Designing a minibinder against Streptococcus pneumoniae RimP

The starting design was a 65-residue minibinder that lay with its last strand paired along a strand of its target, the ribosome maturation factor RimP from Streptococcus pneumoniae serotype 4. All structures and binding outcomes here were estimated by computation, and none was measured.

Target sequence: MDAIATIVELVREVVEPVIEAPFELVDIEYGKIGSDMILSIFVDKPEGITLNDTADLTEIISPVLDTIKPDPFPEQYFLEITSPGLERPLKTKDAVAGAVGKYIHVGLYQAIDKQKVFEGTLLAFEEDELTMEYMDKTRKKTVQIPYSLVSKARLAVKL

Starting design: QQVYDAELIRSLGYEIVDPEPIVREYEDPEGPQLLYILPVRRRGRPAILVFDENGEILSTRLRLR

The two are predicted to dock like this:
């Protein structure tokens, strides 16, 4: 089991029990984006998440993350609490093709260049291969990803 | 006219560093939407608040350690 999948599962074990109605835990993601490690908790509520809700959720979630022993996080990270409405899934080849020129997030079944997550601009999708431009710290890099390796694709917002 | 409620943000422990948010266009099937990205700090650590054009929060990102 790779380190990222282990961290996500450990986080889910402690976070899911503390996310109570009216909140719904939708998904958990963890990975390096640019120079930052981001732990993303996707949470929804019928009337929409408010700023007060995100503050309450932060105070609820942060302490339970500290209960995981031994400490699973290899470095500093950001906790992101976000509505799933920002990130539309790209579930088909046609959806990926339609996202050319847009900022996207891609998770992989197998690592490329020791990364299982790439987030950046989709420059092209040709012959079932994605070409993405992403930031590695301060340097722009390009990666080619066979669609067959894509486990998850979605739109993203460059922050 | 600010899209966000600065007094509410401060009451929740955030410090607004630059009151002018970064505006980004986000495309979805129903048309482009504007997102307002506000860099802030909390307990001396960097954070980001993302609002829609109605001032509703969409995402918060906060350094924990």
């Amino acid at each position: 089991m790779d380190a990222i999948a282990t961290i996500v599962e450990l986080v889910r074990e402690v976070v899911e029990p503390v996310i109570e109605a009216p909140f719904e835990l939708v998904d958990i993601e963890y990975g390096k984006i640019g120079s930052d490690m981001i732990l993303s908790i996707f949470v929804d509520k019928p009337e929409g998440i408010t700023l007060n809700d995100t503050a309450d959720l932060t105070e609820i979630i942060s302490p339970v993350l500290d209960t995981i022993k031994p400490d699973p996080f290899p470095e500093q990270y950001f906790l992101e609490i976000t509505s799933p409405g920002l990130e539309r899934p790209l579930k088909t080849k046609d959806a990926v093709a339609g996202a050319v020129g847009k900022y996207i997030h891609v998770g992989l079944y197998q690592a490329i260049d020791k990364q299982k997550v790439f987030e950046g601009t989709l420059l092209a999708f040709e012959e079932d291969e994605l070409t993405m431009e992403y930031m590695d710290k301060t340097r722009k890099k390009t990666v080619q990803i066979p669609y067959s390796l894509v486990s998850k694709a979605r739109l993203a917002v460059k922050l | 006219q600010q899209v966000y409620d600065a007094e509410l943000i401060r009451s929740l422990g955030y410090e607004i560093v630059d009151p002018e948010p970064i505006v980004r266009e986000y495309e979805d099937p129903e048309g482009p939407q504007l997102l307002y990205i506000l860099p802030v700090r909390r307990r001396g650590r960097p954070a980001i608040l993302v609002f829609d054009e109605n001032g509703e929060i969409l995402s918060t990102r906060l350094r924990l350690r």

Binder residues Leu58, Thr60, Leu62 and Leu64 made backbone hydrogen bonds to target Ser83, Ile81, Leu79 and Tyr77. Beside this pairing, binder Leu8, Ile9, Leu12, Leu49 and Ile57 gathered around Leu51 on a target helix, while binder Tyr26 and Leu35 covered target Leu86 and Val157. Salt bridges joined binder Arg42 and Arg43 to target Glu59, binder Arg61 to target Glu80, and binder Arg65 to target Asp71. Each variant was made from, and compared with, the best design so far, called the working design.

The first variant carried Pro46Ile, and computed binding went down sharply. Pro46, in the binder's third strand, had only grazed target Phe78, and the mutant could not be placed reliably on RimP. So small a contact did not explain the loss, which may have reflected a change in the binder's own shape.

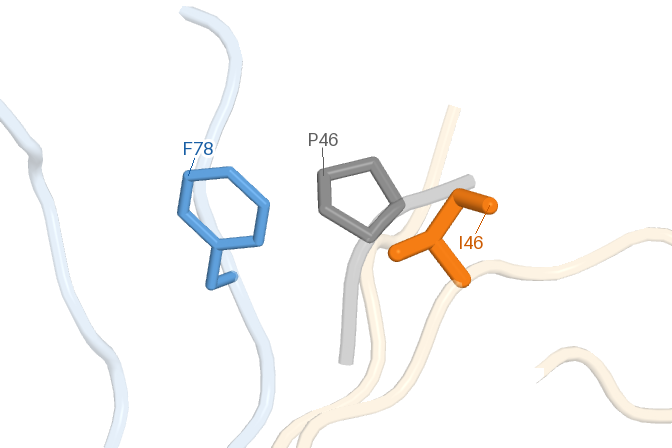
Pro46Ile beside target Phe78, with the old side chain in gray, the new one in orange and target residues in blue. Dashes in these pictures mark polar contacts in a single prediction; a bond that most other predictions lack is treated as absent in the text.

Pro46Leu with Leu62Met improved predicted binding. Binder Leu46 still only brushed target Phe78, and Met62 in the fourth strand kept the backbone bond to target Leu79, while binder Leu35 lost contact with target Leu86. These contacts did not account for the gain, and neither mutation could be credited alone. Proline was evidently dispensable here, so the earlier problem may have been isoleucine's branching next to the backbone. This variant became the working design.

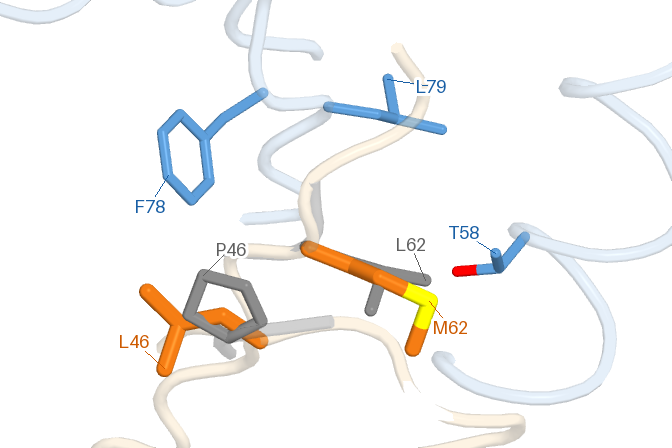
Leu62Met and Pro46Leu with target Thr58, Phe78 and Leu79.

Leu8Asp scored above the working design and was carried forward. In the binder's helix, Leu8 had rested against target Leu51, which the shorter aspartate hardly reached. Binder Leu35 regained target Leu86, and binder Glu27 left target Lys102. The contacts offered no clear reason for the improvement, although a charged side chain may have suited a partly exposed position at the rim.

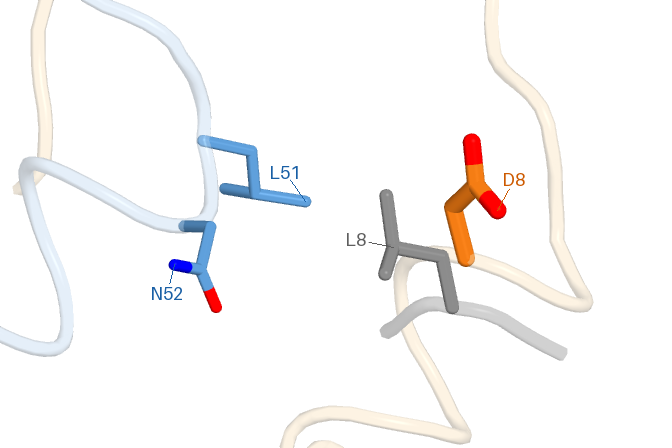
Leu8Asp near target Leu51 and Asn52.

With Asp28Asn and Arg43Tyr, both in binder loops, predicted binding was reduced. Asn28 stayed against target Arg88 but lacked the charge for the aspartate's salt bridge. Tyr43 gave up the bridge to target Glu59 and found no lasting partner. Removing two charge pairs was a plausible cause, though this variant could not separate their contributions, and it was set aside.

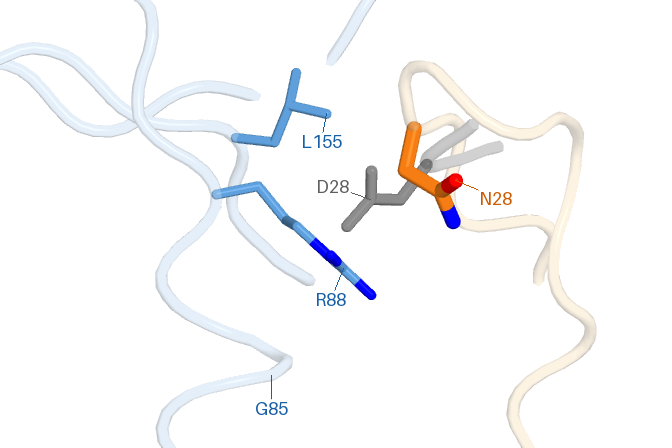
Asp28Asn with target Gly85, Arg88 and Leu155.

Thr60Lys with Leu64Glu scored far below the working design. Both positions kept their backbone bonds, but the fourth-strand lysine hydrogen-bonded to target Thr58 where threonine had bonded to target Thr54. Just beyond the strand, binder Leu64 had nestled against target Ser62, Tyr77 and Leu79. Glutamate occupied the same site and bonded to that serine, but brought a negative charge close to target Asp66. Repulsion and the cost of partly burying charges probably contributed, and neither mutation was kept.

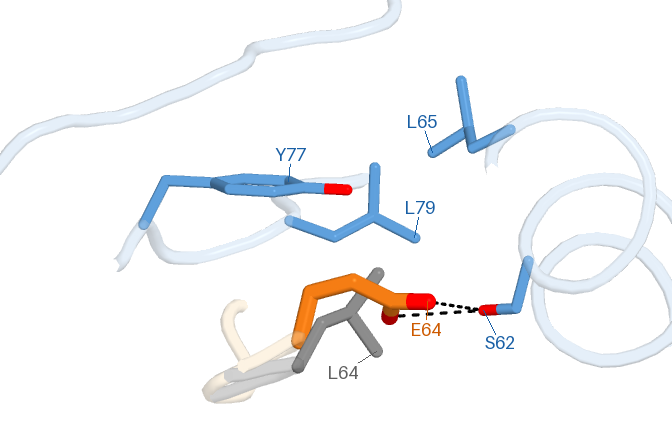
Leu64Glu among target Ser62, Leu65, Tyr77 and Leu79.

The next variant combined Arg43Tyr with Ser59Ala, and computed binding fell steeply. This time binder Tyr43 touched and hydrogen-bonded to target Glu59, a neutral substitute for the salt bridge. In the binder's fourth strand, Ala59 still met target Thr82 but had no hydroxyl to bond with it. Either polar loss could have mattered, and the pair was discarded.

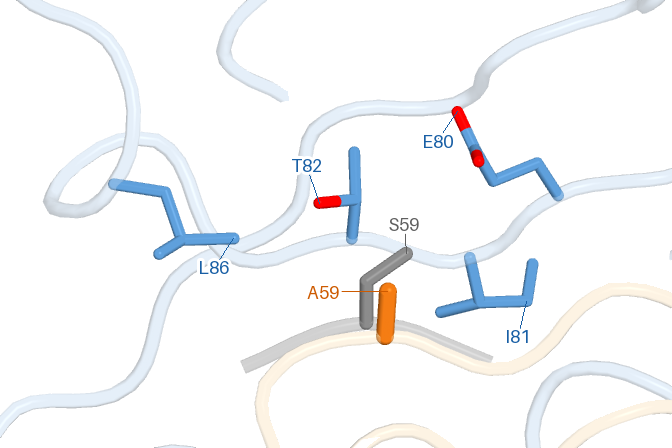
Ser59Ala with target Glu80, Ile81, Thr82 and Leu86.

Leu12Ala with Ser59Met reduced predicted binding. Shortening the helical Leu12 preserved contact with target Leu51 but lost target Asn52. Binder Met59 reached target Glu80 and Leu159 as well as Thr82, at the price of the serine's hydrogen bond. The added packing apparently did not repay what the two mutations removed, so the working design stood.

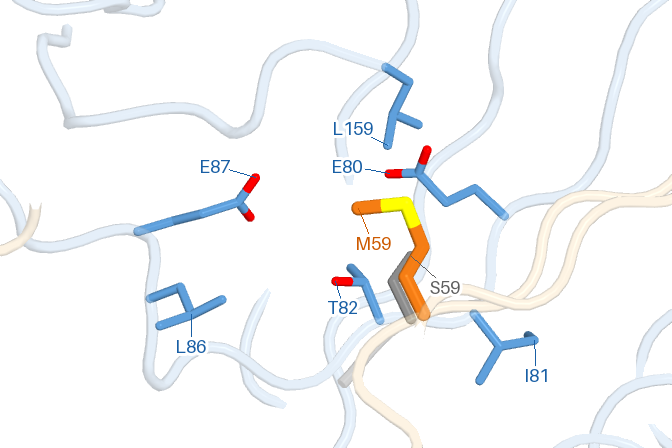
Ser59Met with target residues including Glu80, Thr82 and Leu159.

When Ile9Val and Arg63Glu were made together, computed binding went up. The smaller valine in the binder's helix drew back from target Leu51. In the fourth strand, Glu63 did what arginine had done, bonding to target Gln76 and lying against target Phe78. Elsewhere, binder Leu12 gained target Ala55, and binder Arg65 gained target Glu75 while losing its backbone bond to target Tyr77. The benefit may have come from these small rearrangements, but could not be assigned to either mutation. Both entered the working design.

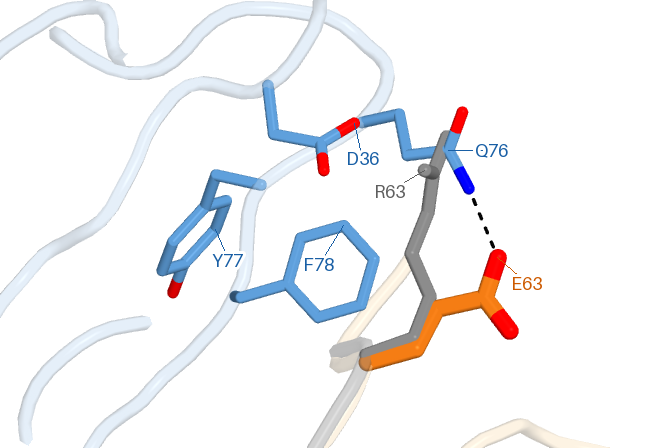
Arg63Glu with target Asp36, Gln76, Tyr77 and Phe78.

Ser59His with Arg61Tyr greatly reduced predicted binding. Binder Arg61 had stretched from the fourth strand across target Ile38, Phe78 and Leu159 and paired with target Glu80, while binder Ser59 had bonded to target Thr82. The mutant gave no trustworthy arrangement of the complex and was dropped. Two rigid rings may have fitted poorly where a small hydroxyl and a long, flexible cation had been.

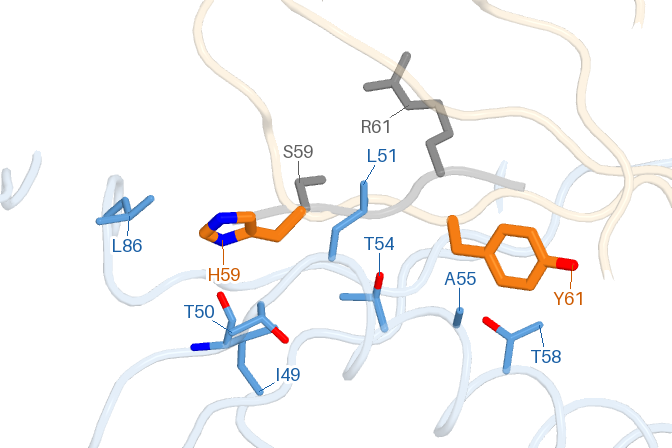
Arg61Tyr and Ser59His, with target residues including Leu51, Thr54, Thr58 and Leu86.

Asp28Asn on its own left predicted binding essentially unchanged. The salt bridge to target Arg88 disappeared again, but nearby binder Glu30 formed one instead and may have compensated. This suggested that Arg43Tyr had been the more costly half of the earlier pairing with Asp28Asn. The working design retained Asp28.

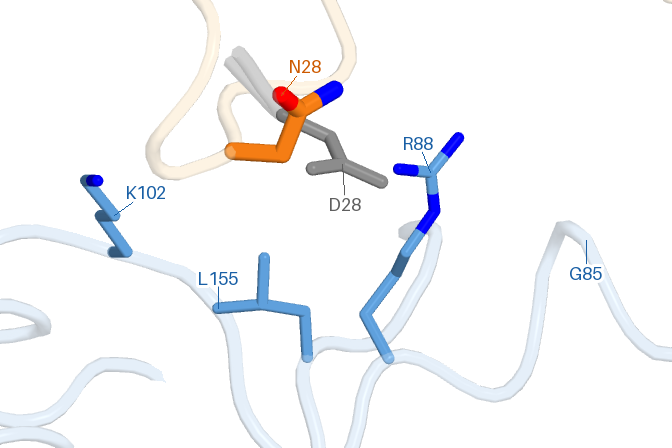
Asp28Asn with target Gly85, Arg88, Lys102 and Leu155.

A variant with Ser59Asn and Arg65Met scored far below the working design. Binder Asn59 hydrogen-bonded to both target Glu80 and Thr82, so polar contact survived there. The binder's terminal Arg65, however, had bridged to target Asp66 and Asp71, bonded to the backbone of target Pro74 and leaned on target Glu75 and Tyr77. Methionine merely skimmed target Gln76 and Tyr77. Losing that anchor was a likely contributor, and neither mutation was adopted.

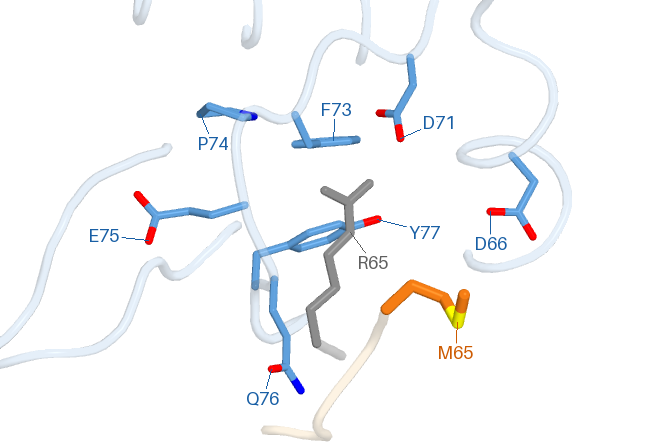
Arg65Met with target residues including Asp66, Asp71, Pro74 and Tyr77.

With Arg65Leu alone, computed binding went down. Leucine made only glancing contact with target Gln76, and a new backbone hydrogen bond from binder Leu64 to that residue did not make up the difference. This single change supported the inference that the two target aspartates favored a positive partner. Arg65 stayed in the binder.

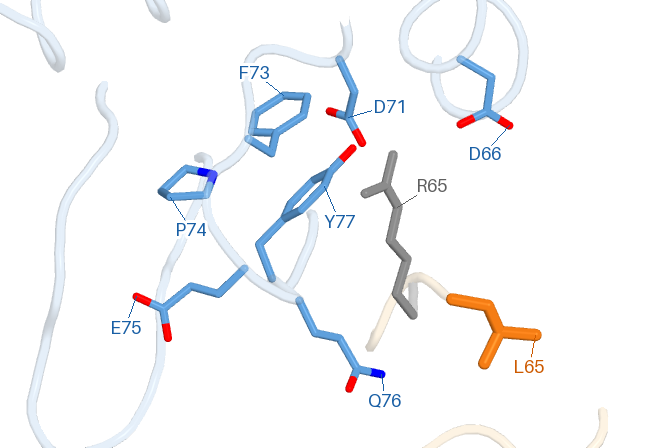
Arg65Leu with target residues including Asp66, Asp71, Gln76 and Tyr77.

Leu35Ala, paired with the reversion Met62Leu, sent computed binding far down. No dependable placement emerged, so new contacts could not be read. Leu35, in the binder's second strand, had covered target Leu86 and Val157, a nonpolar patch that alanine would struggle to reach. Since binder Leu62 had bonded to target Leu79 in the starting design just as Met62 did, the truncation was the likelier cause, though it was not isolated. Both changes were left behind.

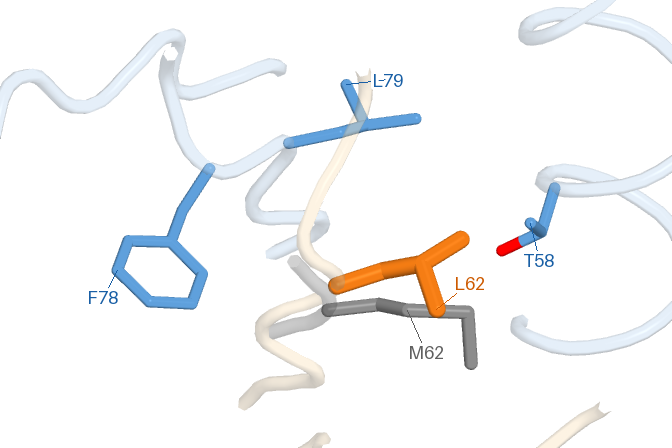
Met62Leu with target Thr58, Phe78 and Leu79.

Tyr26Trp scored below the working design. From its binder loop, Tyr26 had lain against target Leu86, Arg88, Leu155 and Val157 and hydrogen-bonded to the backbone of that Leu86. Tryptophan kept much of the packing and added target Ala156, but lost the hydrogen bond. Binder Ser59 and Thr60 also lost their bonds to target Thr82 and Thr54. The site seemed to prefer tyrosine's size and hydroxyl, and tyrosine was retained.

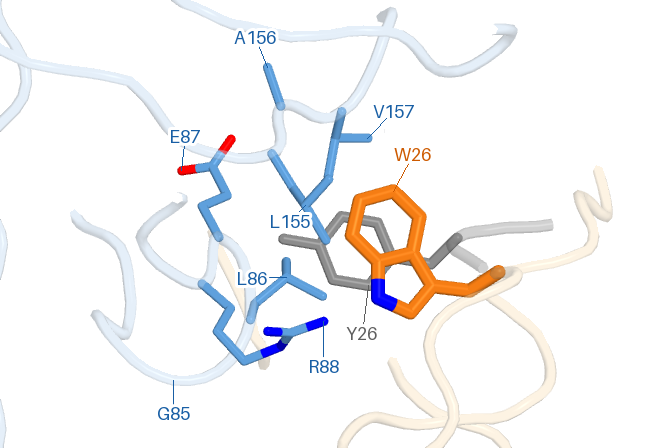
Tyr26Trp with target residues including Leu86, Arg88, Leu155, Ala156 and Val157.

For Thr60Ile with Glu63Ile, predicted binding was much reduced. These fourth-strand residues had hydrogen-bonded to target Thr54 and Gln76, respectively, which isoleucine side chains could not do. That offered only a tentative explanation, because the mutant's position on RimP was uncertain. The working design did not change.

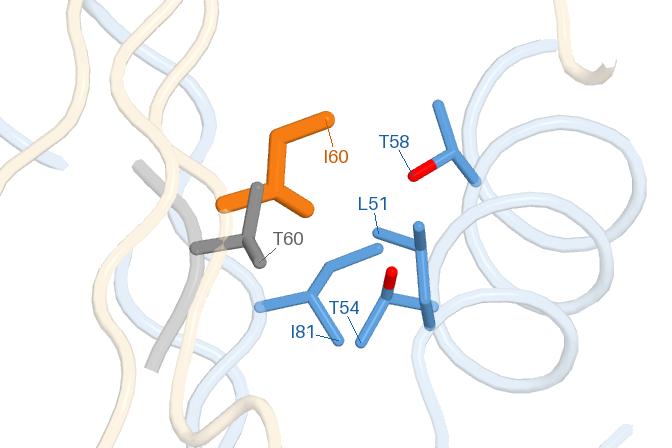
Thr60Ile with target Leu51, Thr54, Thr58 and Ile81.

Thr60Phe with Glu63Gln brought a large drop in computed binding. Binder Gln63 preserved the contacts with target Gln76 and Phe78. Binder Phe60 spread over target Thr54, Thr58 and Ile81 but lost the hydrogen bond to Thr54. Farther away, binder Tyr26 lost its bond to target Leu86, and binder Glu30 approached the like charges of target Glu87 and Glu119. The bulky ring may have shifted the whole binder, although its effect was not separated from the glutamine's. The variant was rejected.

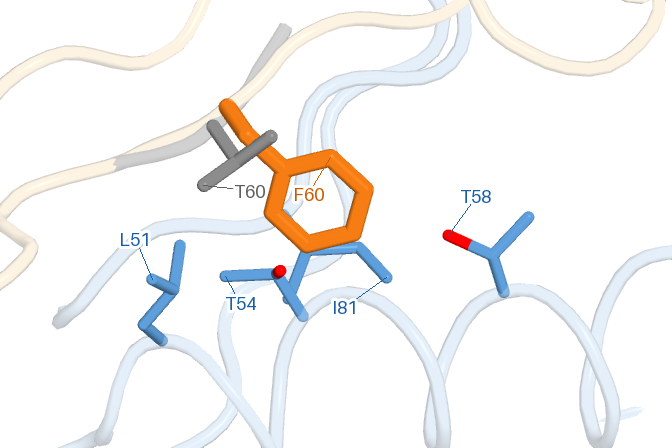
Thr60Phe with target Leu51, Thr54, Thr58 and Ile81.

The best design overall carried Leu8Asp, Ile9Val, Pro46Leu, Leu62Met and Arg63Glu. Its predicted binding was far above that of the starting design, and its interface was modelled with confidence.

Final design: QQVYDAEDVRSLGYEIVDPEPIVREYEDPEGPQLLYILPVRRRGRLAILVFDENGEILSTRMELR

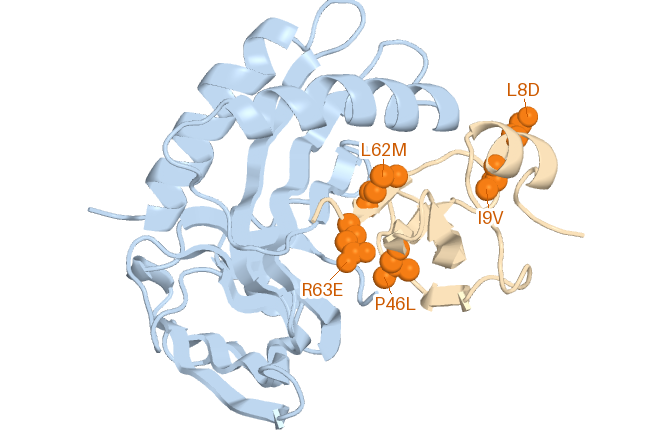
The final complex, with RimP in pale blue, the binder in pale orange and the side chains that differ from the start as orange spheres.

The predictions favored a binder that paired its backbone with target residues 77 to 83 and supported that pairing with well-matched side chains. On the binder, these were small hydroxyl-bearing residues at 59 and 60, arginine at 61 facing target Glu80, and leucine at 64 against target Tyr77 and Leu79, although the evidence for each came from paired mutations. Single mutations gave firmer support to binder Arg65, beside target Asp66 and Asp71, and to binder Tyr26, which shared the target's Leu86 and Val157 patch with binder Leu35. The best design also kept Leu12 against target Leu51 and Arg43 paired with target Glu59.

There was more freedom at binder positions 8, 9, 28, 62 and 63, and position 46 accepted leucine in a variant that also carried Met62. The changes to avoid, as far as the predictions showed, were isoleucine at binder position 46, removing arginines that faced target carboxylates, putting an acid near target Asp66, trimming the binder's Leu12 or Leu35 to alanine, and trading well-placed hydroxyl groups for extra bulk.